A tryptophan on a helix of soluble lytic murein transglycosylase, a bacterial enzyme that cuts cell-wall peptidoglycan, is the landmark of the site where this 65-residue, three-helix minibinder sits.

Target: MAELEGVIKSQRSSMNIESLRQYNIVRISAIISQYNRTMPGPMKYDIAREIYDASLLHTSLDVHLVCAIITYETNGTWNPELISSEGAMGLMQVMPITGMYIARSMHLNWVTPDEILLNPIHNIRIGARYLAALIDLYGVDGALAARRVGEWRASLWIKGGHRSGTLPEDVQKYMNDILKQYEALKQFKG

Starting binder: MKYSDKQREKILEEVRDIYAFVLATNRDTKDREEFVELIIEVGKNFGIDPDESREQLKFAEKILE

The two are predicted to dock like this:
Amino acid sequence: MAELEGVIKSQRSSMNIESLRQYNIVRISAIISQYNRTMPGPMKYDIAREIYDASLLHTSLDVHLVCAIITYETNGTWNPELISSEGAMGLMQVMPITGMYIARSMHLNWVTPDEILLNPIHNIRIGARYLAALIDLYGVDGALAARRVGEWRASLWIKGGHRSGTLPEDVQKYMNDILKQYEALKQFKG
Amino acid sequence: MKYSDKQREKILEEVRDIYAFVLATNRDTKDREEFVELIIEVGKNFGIDPDESREQLKFAEKILE
């Protein structure tokens, strides 16, 4: 009786974990579909899975925050081949020199920025690793500031204790817009 | 690759930001020096010579003190 109930509980727990995994991947895929209607289904699934896996690997990451950043940085397109006028690349808009450093620290073979950062899976792995480290160092607000103005200027703001009014107005708007998107995605059925 | 003066200033700021990141994540290990040499190597690929890179390291160190 007790031994059989233990086996049933273990099987239910394993089924619940897999169901939760698939639910989260499908939910992230649905977020992508709101913004990129032409992305092939297999690619959308692989991107969604990588975002979810990054949140498991880096416990400081929330999948909705990652999705909010991608949505904002790609101007709502989720275009994996986007290159900004400043040279930021891919879904998470990673700067080439930052991406090269992070890839080398992960022992990835670095050939060219295009081959690494325009591949959506590599871009997410690199971008998520960097974002997670920034959150661990500075919290979410500090990480967003660091993404926008760089870590040196962001750390001056953090150490100075001047959270409001010490950053340029466009940087504050950037942070507020991403955080608003983040909260909206968290409230989206789920 | 040739960079404009504005692009070059941006690249130097990126190098300083990477140094700040490395110093914050590797404060108390000899591995820090290995990561510093990696940043110098990466900077060369973007036209930054080692002395310019080391100047950015000095600025980054002041912030994390």
């Amino acid at each position: 009786m007790a031994e059989l109930e233990g086996v049933i509980k273990s099987q239910r727990s394993s089924m619940n974990i897999e169901s939760l995994r698939q639910y989260n991947i499908v939910r992230i895929s649905a977020i992508i579909s709101q913004y990129n209607r032409t992305m092939p289904g297999p690619m959308k699934y692989d991107i969604a899975r990588e975002i979810y896996d990054a949140s498991l690997l880096h416990t400081s990451l929330d999948v909705h925050l990652v999705c909010a950043i991608i949505t904002y940085e790609t101007n709502g397109t989720w275009n994996p081949e986007l290159i900004s006028s400043e040279g930021a690349m891919g879904l998470m808009q990673v700067m080439p020199i930052t991406g090269m450093y992070i890839a080398r620290s992960m022992h990835l073979n670095w050939v060219t920025p295009d081959e690494i950062l325009l591949n959506p899976i590599h871009n997410i792995r690199i971008g998520a690793r960097y974002l997670a480290a920034l959150i661990d160092l500075y919290g979410v607000d500090g990480a967003l500031a660091a993404r926008r103005v760089g870590e040196w200027r962001a750390s001056l703001w953090i150490k100075g204790g001047h959270r409001s009014g010490t950053l340029p107005e466009d940087v504050q708007k950037y942070m507020n817009d991403i955080l608003k998107q983040y909260e909206a995605l968290k409230q989206f059925k789920g | 690759m040739k960079y404009s003066d504005k692009q070059r200033e941006k690249i130097l700021e990126e190098v300083r930001d990477i140094y700040a990141f490395v110093l914050a994540t590797n404060r108390d290990t000899k591995d820090r020096e290995e990561f510093v040499e990696l940043i110098i190597e990466v900077g060369k690929n973007f036209g930054i010579d080692p002395d310019e890179s080391r100047e950015q390291l000095k600025f980054a160190e002041k912030i994390l003190e």

Binder helix 1 meets that tryptophan, Trp152, and reaches across the target's Tyr101 and Leu137. Helix 2 covers the target's Ile97 and Met100, while helix 3 ends beside Trp152. Below, every residue numbered above 65 is the target's, and the rest are the binder's. All structures and outcomes here are computed predictions, untested by experiment.

## Mutant 1: E14F

Engineered into the starting design, E14F loosens predicted binding. Glu14 lies against the target's Met95, and phenylalanine keeps that contact while adding Ile97. The contacts alone do not explain the loss.

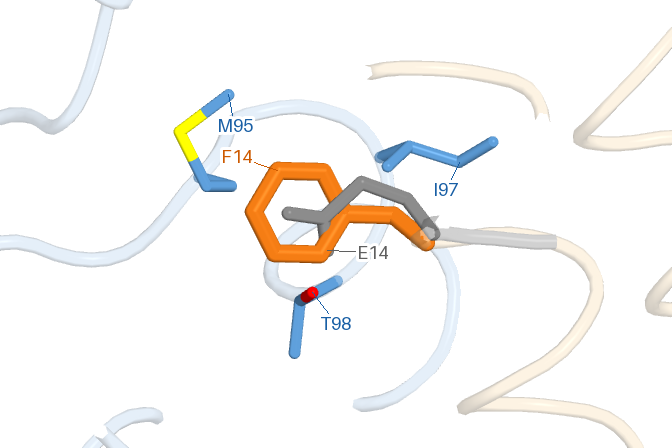
E14F near Met95, Ile97 and Thr98, with the old side chain gray, the new one orange and target residues blue. Each close-up shows one of several predicted models, with close polar atoms joined by dashes; some don't hold up in repeat predictions, and the text doesn't count them.

## Mutant 2: A60Y

Per the model, A60Y probably impairs recognition of the target. Ala60, on helix 3, only grazes Trp152, and the mutant cannot be placed reliably on the target. There may be no room for a ring here.

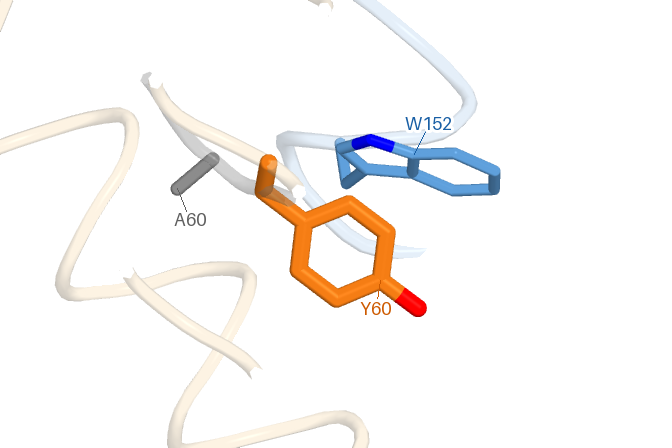
A60Y laid onto the earlier design's pose, beside target Trp152.

## Mutant 3: E14H and V22L

For E14H with V22L, predicted binding is about level with the starting design, which is retained. His14 keeps Met95 and adds a hydrogen bond to Thr98, while Leu22 loses valine's contact with Tyr101. Other contacts shift too, so gains and losses may cancel.

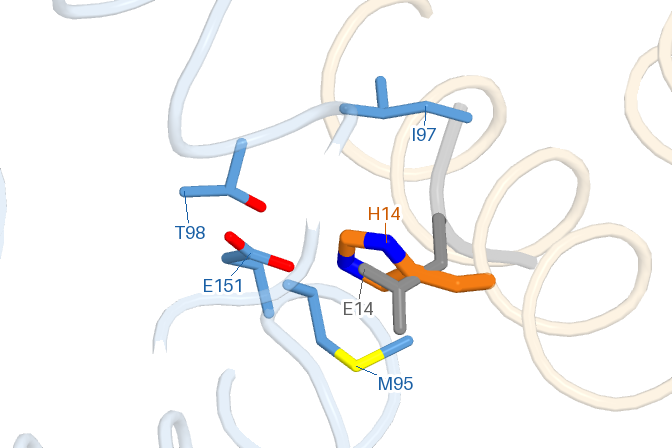
E14H with target Met95, Ile97, Thr98 and Glu151.

## Mutant 4: L38A

The L38A substitution is roughly neutral for predicted affinity and is not kept. Leu38, on helix 2, rests against Tyr101 and Arg104, whereas alanine reaches only Arg104. The larger side chain appears dispensable in this design.

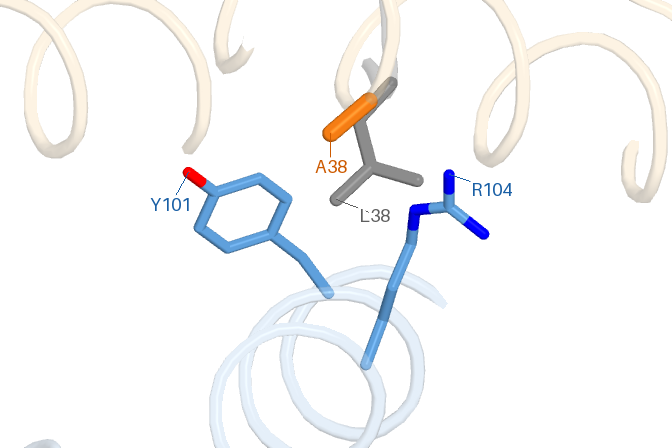
L38A with target Tyr101 and Arg104.

## Mutant 5: D17P

By the model's reckoning, the D17P mutant is a weaker binder than the starting design. Asp17 sits against Gly150 and hydrogen-bonds to the backbone of Glu151 and Trp152. Proline loses those bonds and may also distort helix 1.

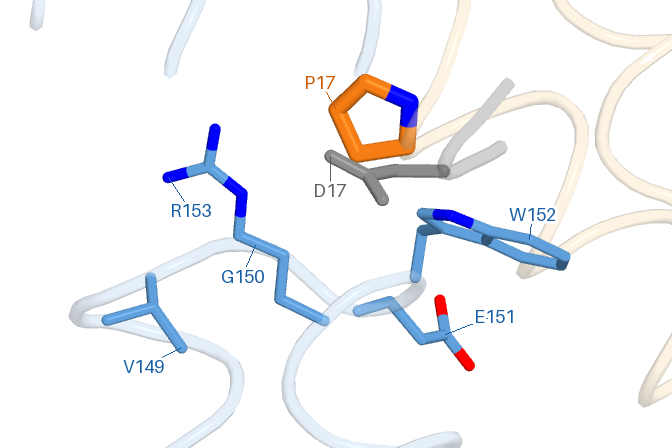
D17P beside the target stretch from Val149 to Arg153.

## Mutant 6: E14T and D17A

Introduced together, E14T and D17A loosen modelled binding. Position 14 trades Met95 for Ile97, and Ala17 forfeits the bonds to the target backbone. Since alanine suits helices, the missing carboxylate is a plausible cause, though neither edit is isolated.

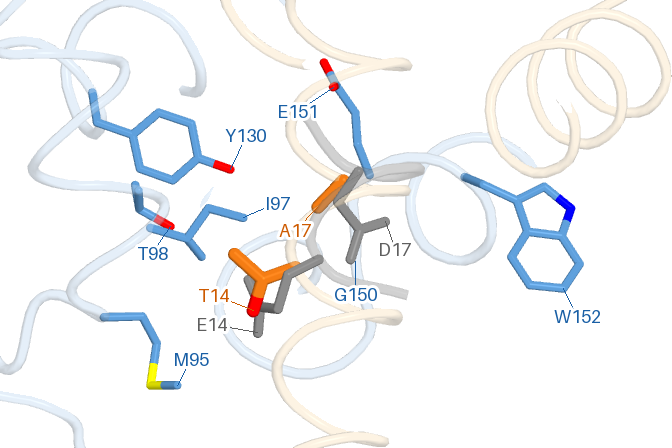
E14T and D17A with target Met95, Ile97, Gly150, Glu151 and Trp152.

## Mutant 7: N45S and F59M

Per the model, N45S with F59M probably leaves recognition intact. Asn45 only brushes Met100, as Phe59 does Trp152, and neither replacement holds a steady contact. There was apparently little to lose, and neither edit is kept.

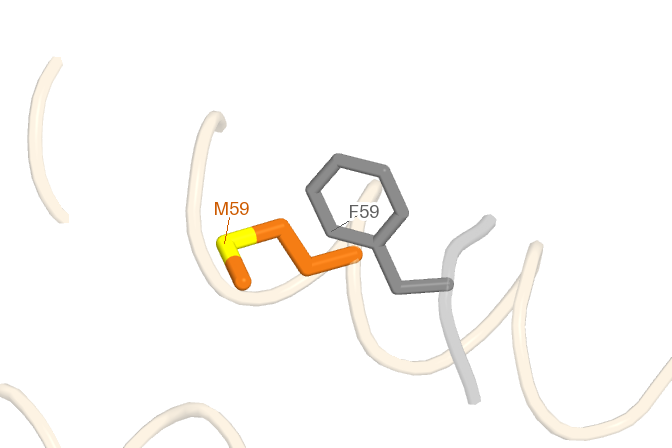
F59M, with no target residue close enough to draw.

## Mutant 8: G43D

For G43D, the result is a large loss of predicted binding. Gly43, on helix 2, just reaches Ile97, and the mutant has no dependable bound pose. Aspartate probably forces bulk and charge into a tight, nonpolar space.

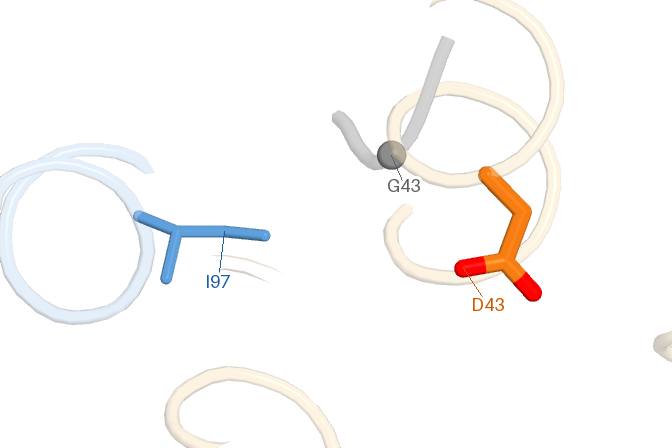
G43D laid onto the earlier design's pose, beside target Ile97.

## Mutant 9: I63L

The I63L substitution leaves computed affinity about the same. Leucine preserves the Trp152 contact and the hydrogen bond from the binder's backbone to Lys159, and also reaches Ser155 and Leu156. The wider contact brings no evident benefit, so Ile63 stays.

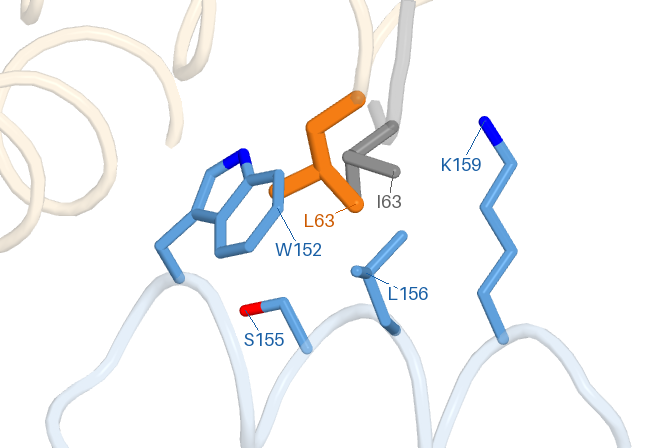
I63L with target Trp152, Ser155, Leu156 and Lys159.

## Mutant 10: A24R

By the model's reckoning, A24R makes a stronger binder than the starting design. Ala24 touches Leu137, whereas arginine extends from helix 1 to form a hydrogen bond with Tyr138 and a salt bridge with Glu151. Its reach to these polar partners likely explains the gain. This mutant becomes the best design so far.

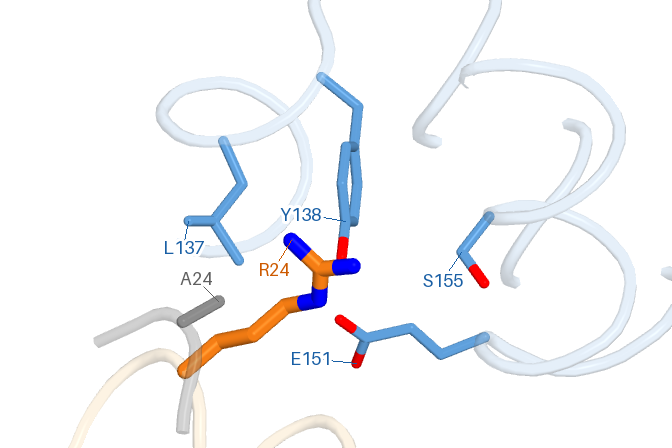
A24R with target Leu137, Tyr138, Glu151 and Ser155.

## Mutant 11: I39Q

Engineered into the best design so far, I39Q greatly loosens predicted binding. Ile39 only skims Ile97 and Met100, yet with glutamine the model finds no convincing placement. Isoleucine may support the binder's own hydrophobic core, a job poorly suited to a polar amide.

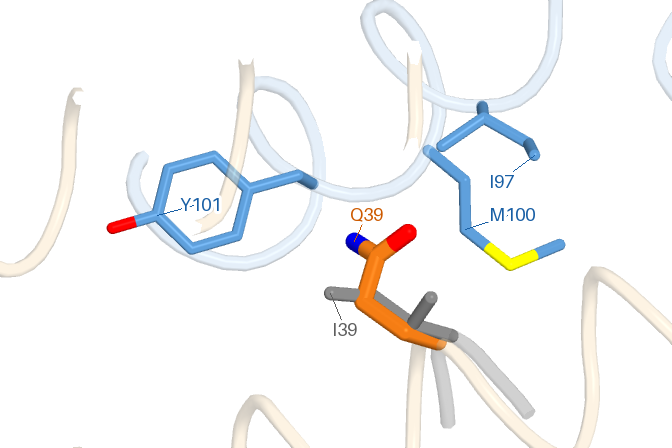
I39Q with target Ile97, Met100 and Tyr101.

## Mutant 12: A20I

Per the model, A20I probably enhances recognition of the target. Ala20 hardly reaches Glu151, while isoleucine settles against both Glu151 and Trp152, seemingly filling a gap. Arg24 loses its salt bridge but gains contact with Leu137, so that bridge appears inessential. A20I is carried forward with A24R.

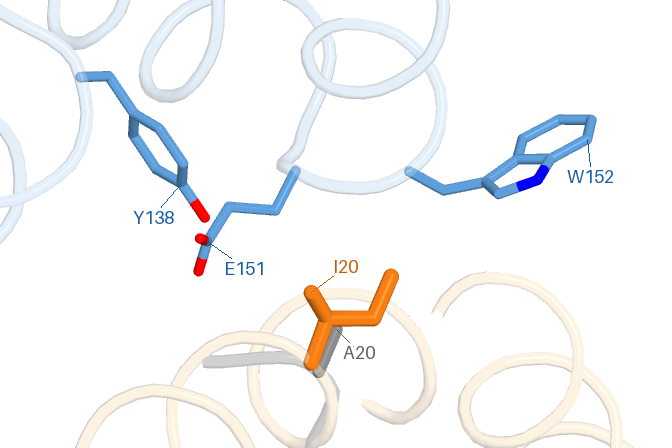
A20I with target Tyr138, Glu151 and Trp152.

## Mutant 13: N26S

For N26S, predicted binding is on a par with the best design so far. Asn26, in a binder loop, now has only a marginal contact with Tyr101, and serine makes no lasting one. Little changes, and the edit is set aside.

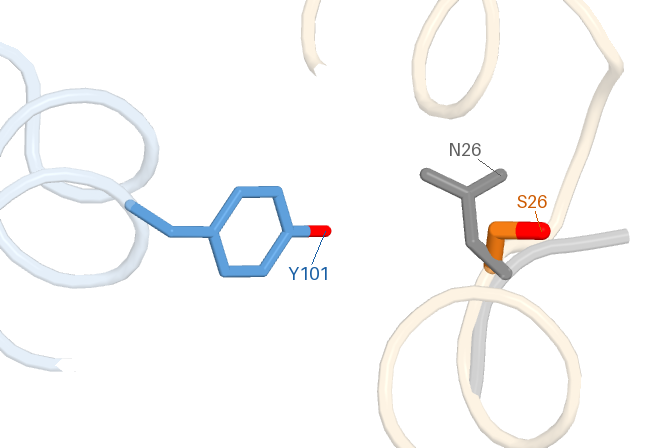
N26S beside target Tyr101.

## Mutant 14: D17F and F46M

The D17F and F46M substitutions together sharply reduce predicted affinity. Phe17 lies against Val149 and Gly150 but cannot make aspartate's hydrogen bonds, and Glu14 also loses its bonds to the target backbone. Met46 retains the Pro96 contact. Suspicion falls on position 17, although the pairing prevents a firm assignment.

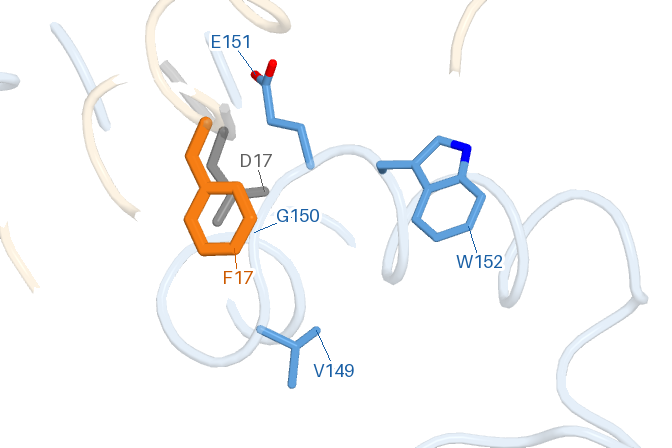
D17F with target Val149, Gly150, Glu151 and Trp152.

## Mutant 15: N26H

By the model's reckoning, the N26H mutant binds more weakly than the best design so far. Histidine gains a hydrogen bond to Tyr101, but Lys6 and Gln7 lose contacts with the target's Ser85 and Gly87. Accommodating the ring may shift the binder in a way that the smaller serine does not.

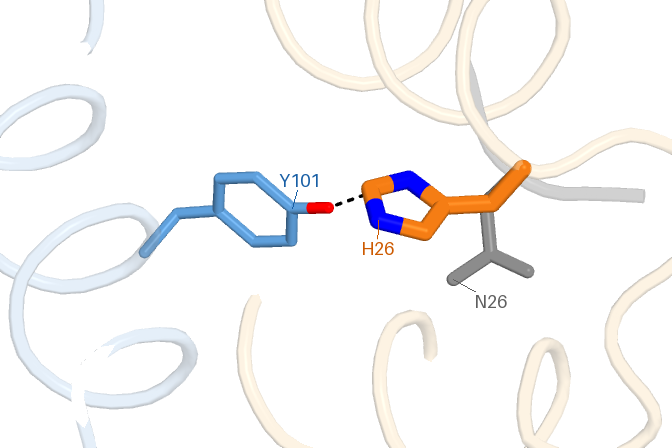
N26H beside target Tyr101.

## Mutant 16: V42R

Built into the best design so far, V42R loosens modelled binding. Val42 nestles against Ile97 and Met100, and arginine keeps only Met100. A long, charged side chain probably fits this greasy patch poorly, even though Lys10 gains a salt bridge with Glu86 elsewhere.

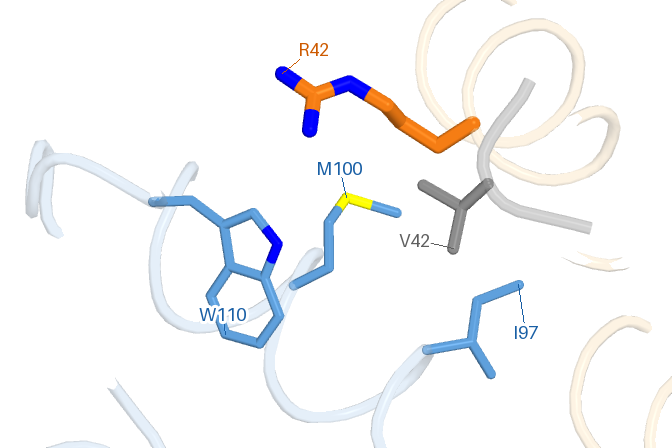
V42R with target Ile97, Met100 and Trp110.

## Mutant 17: I18L and F21H

Per the model, I18L with F21H probably enhances recognition, and both edits are kept. Leu18 holds on to Thr98 and adds Tyr101. Phe21 spans a largely hydrophobic surface including Tyr101, Tyr130, Leu134 and Leu137, whereas histidine touches just Tyr130 and Glu151, hydrogen-bonding to the latter through its side chain. Phe35 and Leu38 also gain contact with Ser105. The polar pairing, the repacking or both could be responsible.

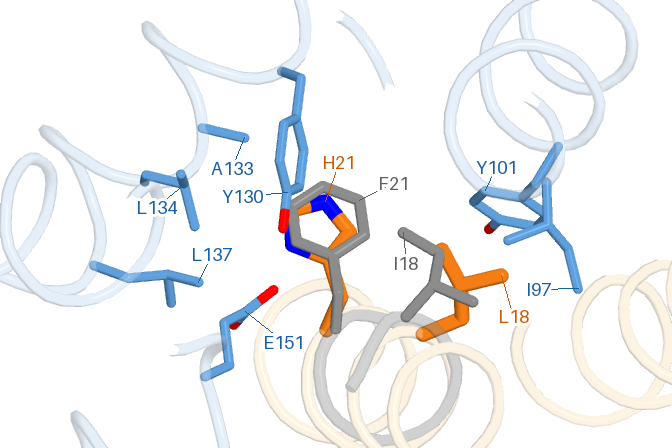
I18L and F21H with target Tyr101, Tyr130, Leu134, Leu137 and Glu151.

## What the target wants

The best design overall carries I18L, A20I, F21H and A24R, and is predicted to bind far better than the start.

Final binder: MKYSDKQREKILEEVRDLYIHVLRTNRDTKDREEFVELIIEVGKNFGIDPDESREQLKFAEKILE

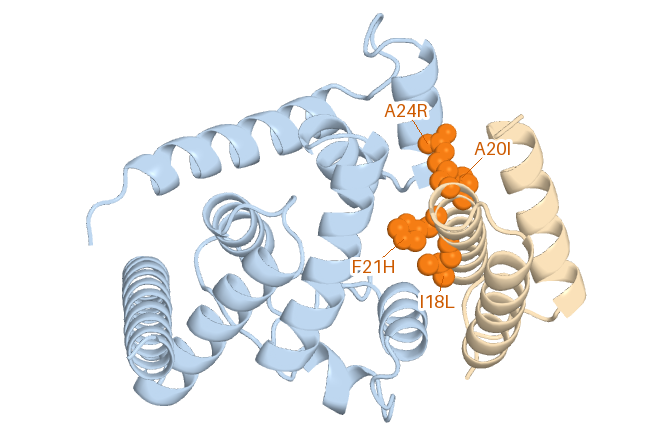
The final complex, with the target pale blue, the binder pale orange and the side chains that differ from the start as orange spheres.

The predictions favor an interface carried by helix 1. They call for aspartate at 17 to bond with the backbone of Glu151 and Trp152, a branched hydrophobic side chain at 20 against those same residues, and a long hydrogen-bond donor such as arginine at 24 to reach Tyr138. Leucine at 18 and histidine at 21 are supported only as a pair. On helix 2, they favor nonpolar Ile39 and Val42 and tiny Gly43 near the target's Ile97 and Met100.

They argue against replacing Asp17, putting polar or charged side chains at 39, 42 or 43, and introducing phenylalanine at 14, histidine at 26 or tyrosine at 60. Positions 38, 45, 59 and 63 tolerate the edits tried, with no predicted gain.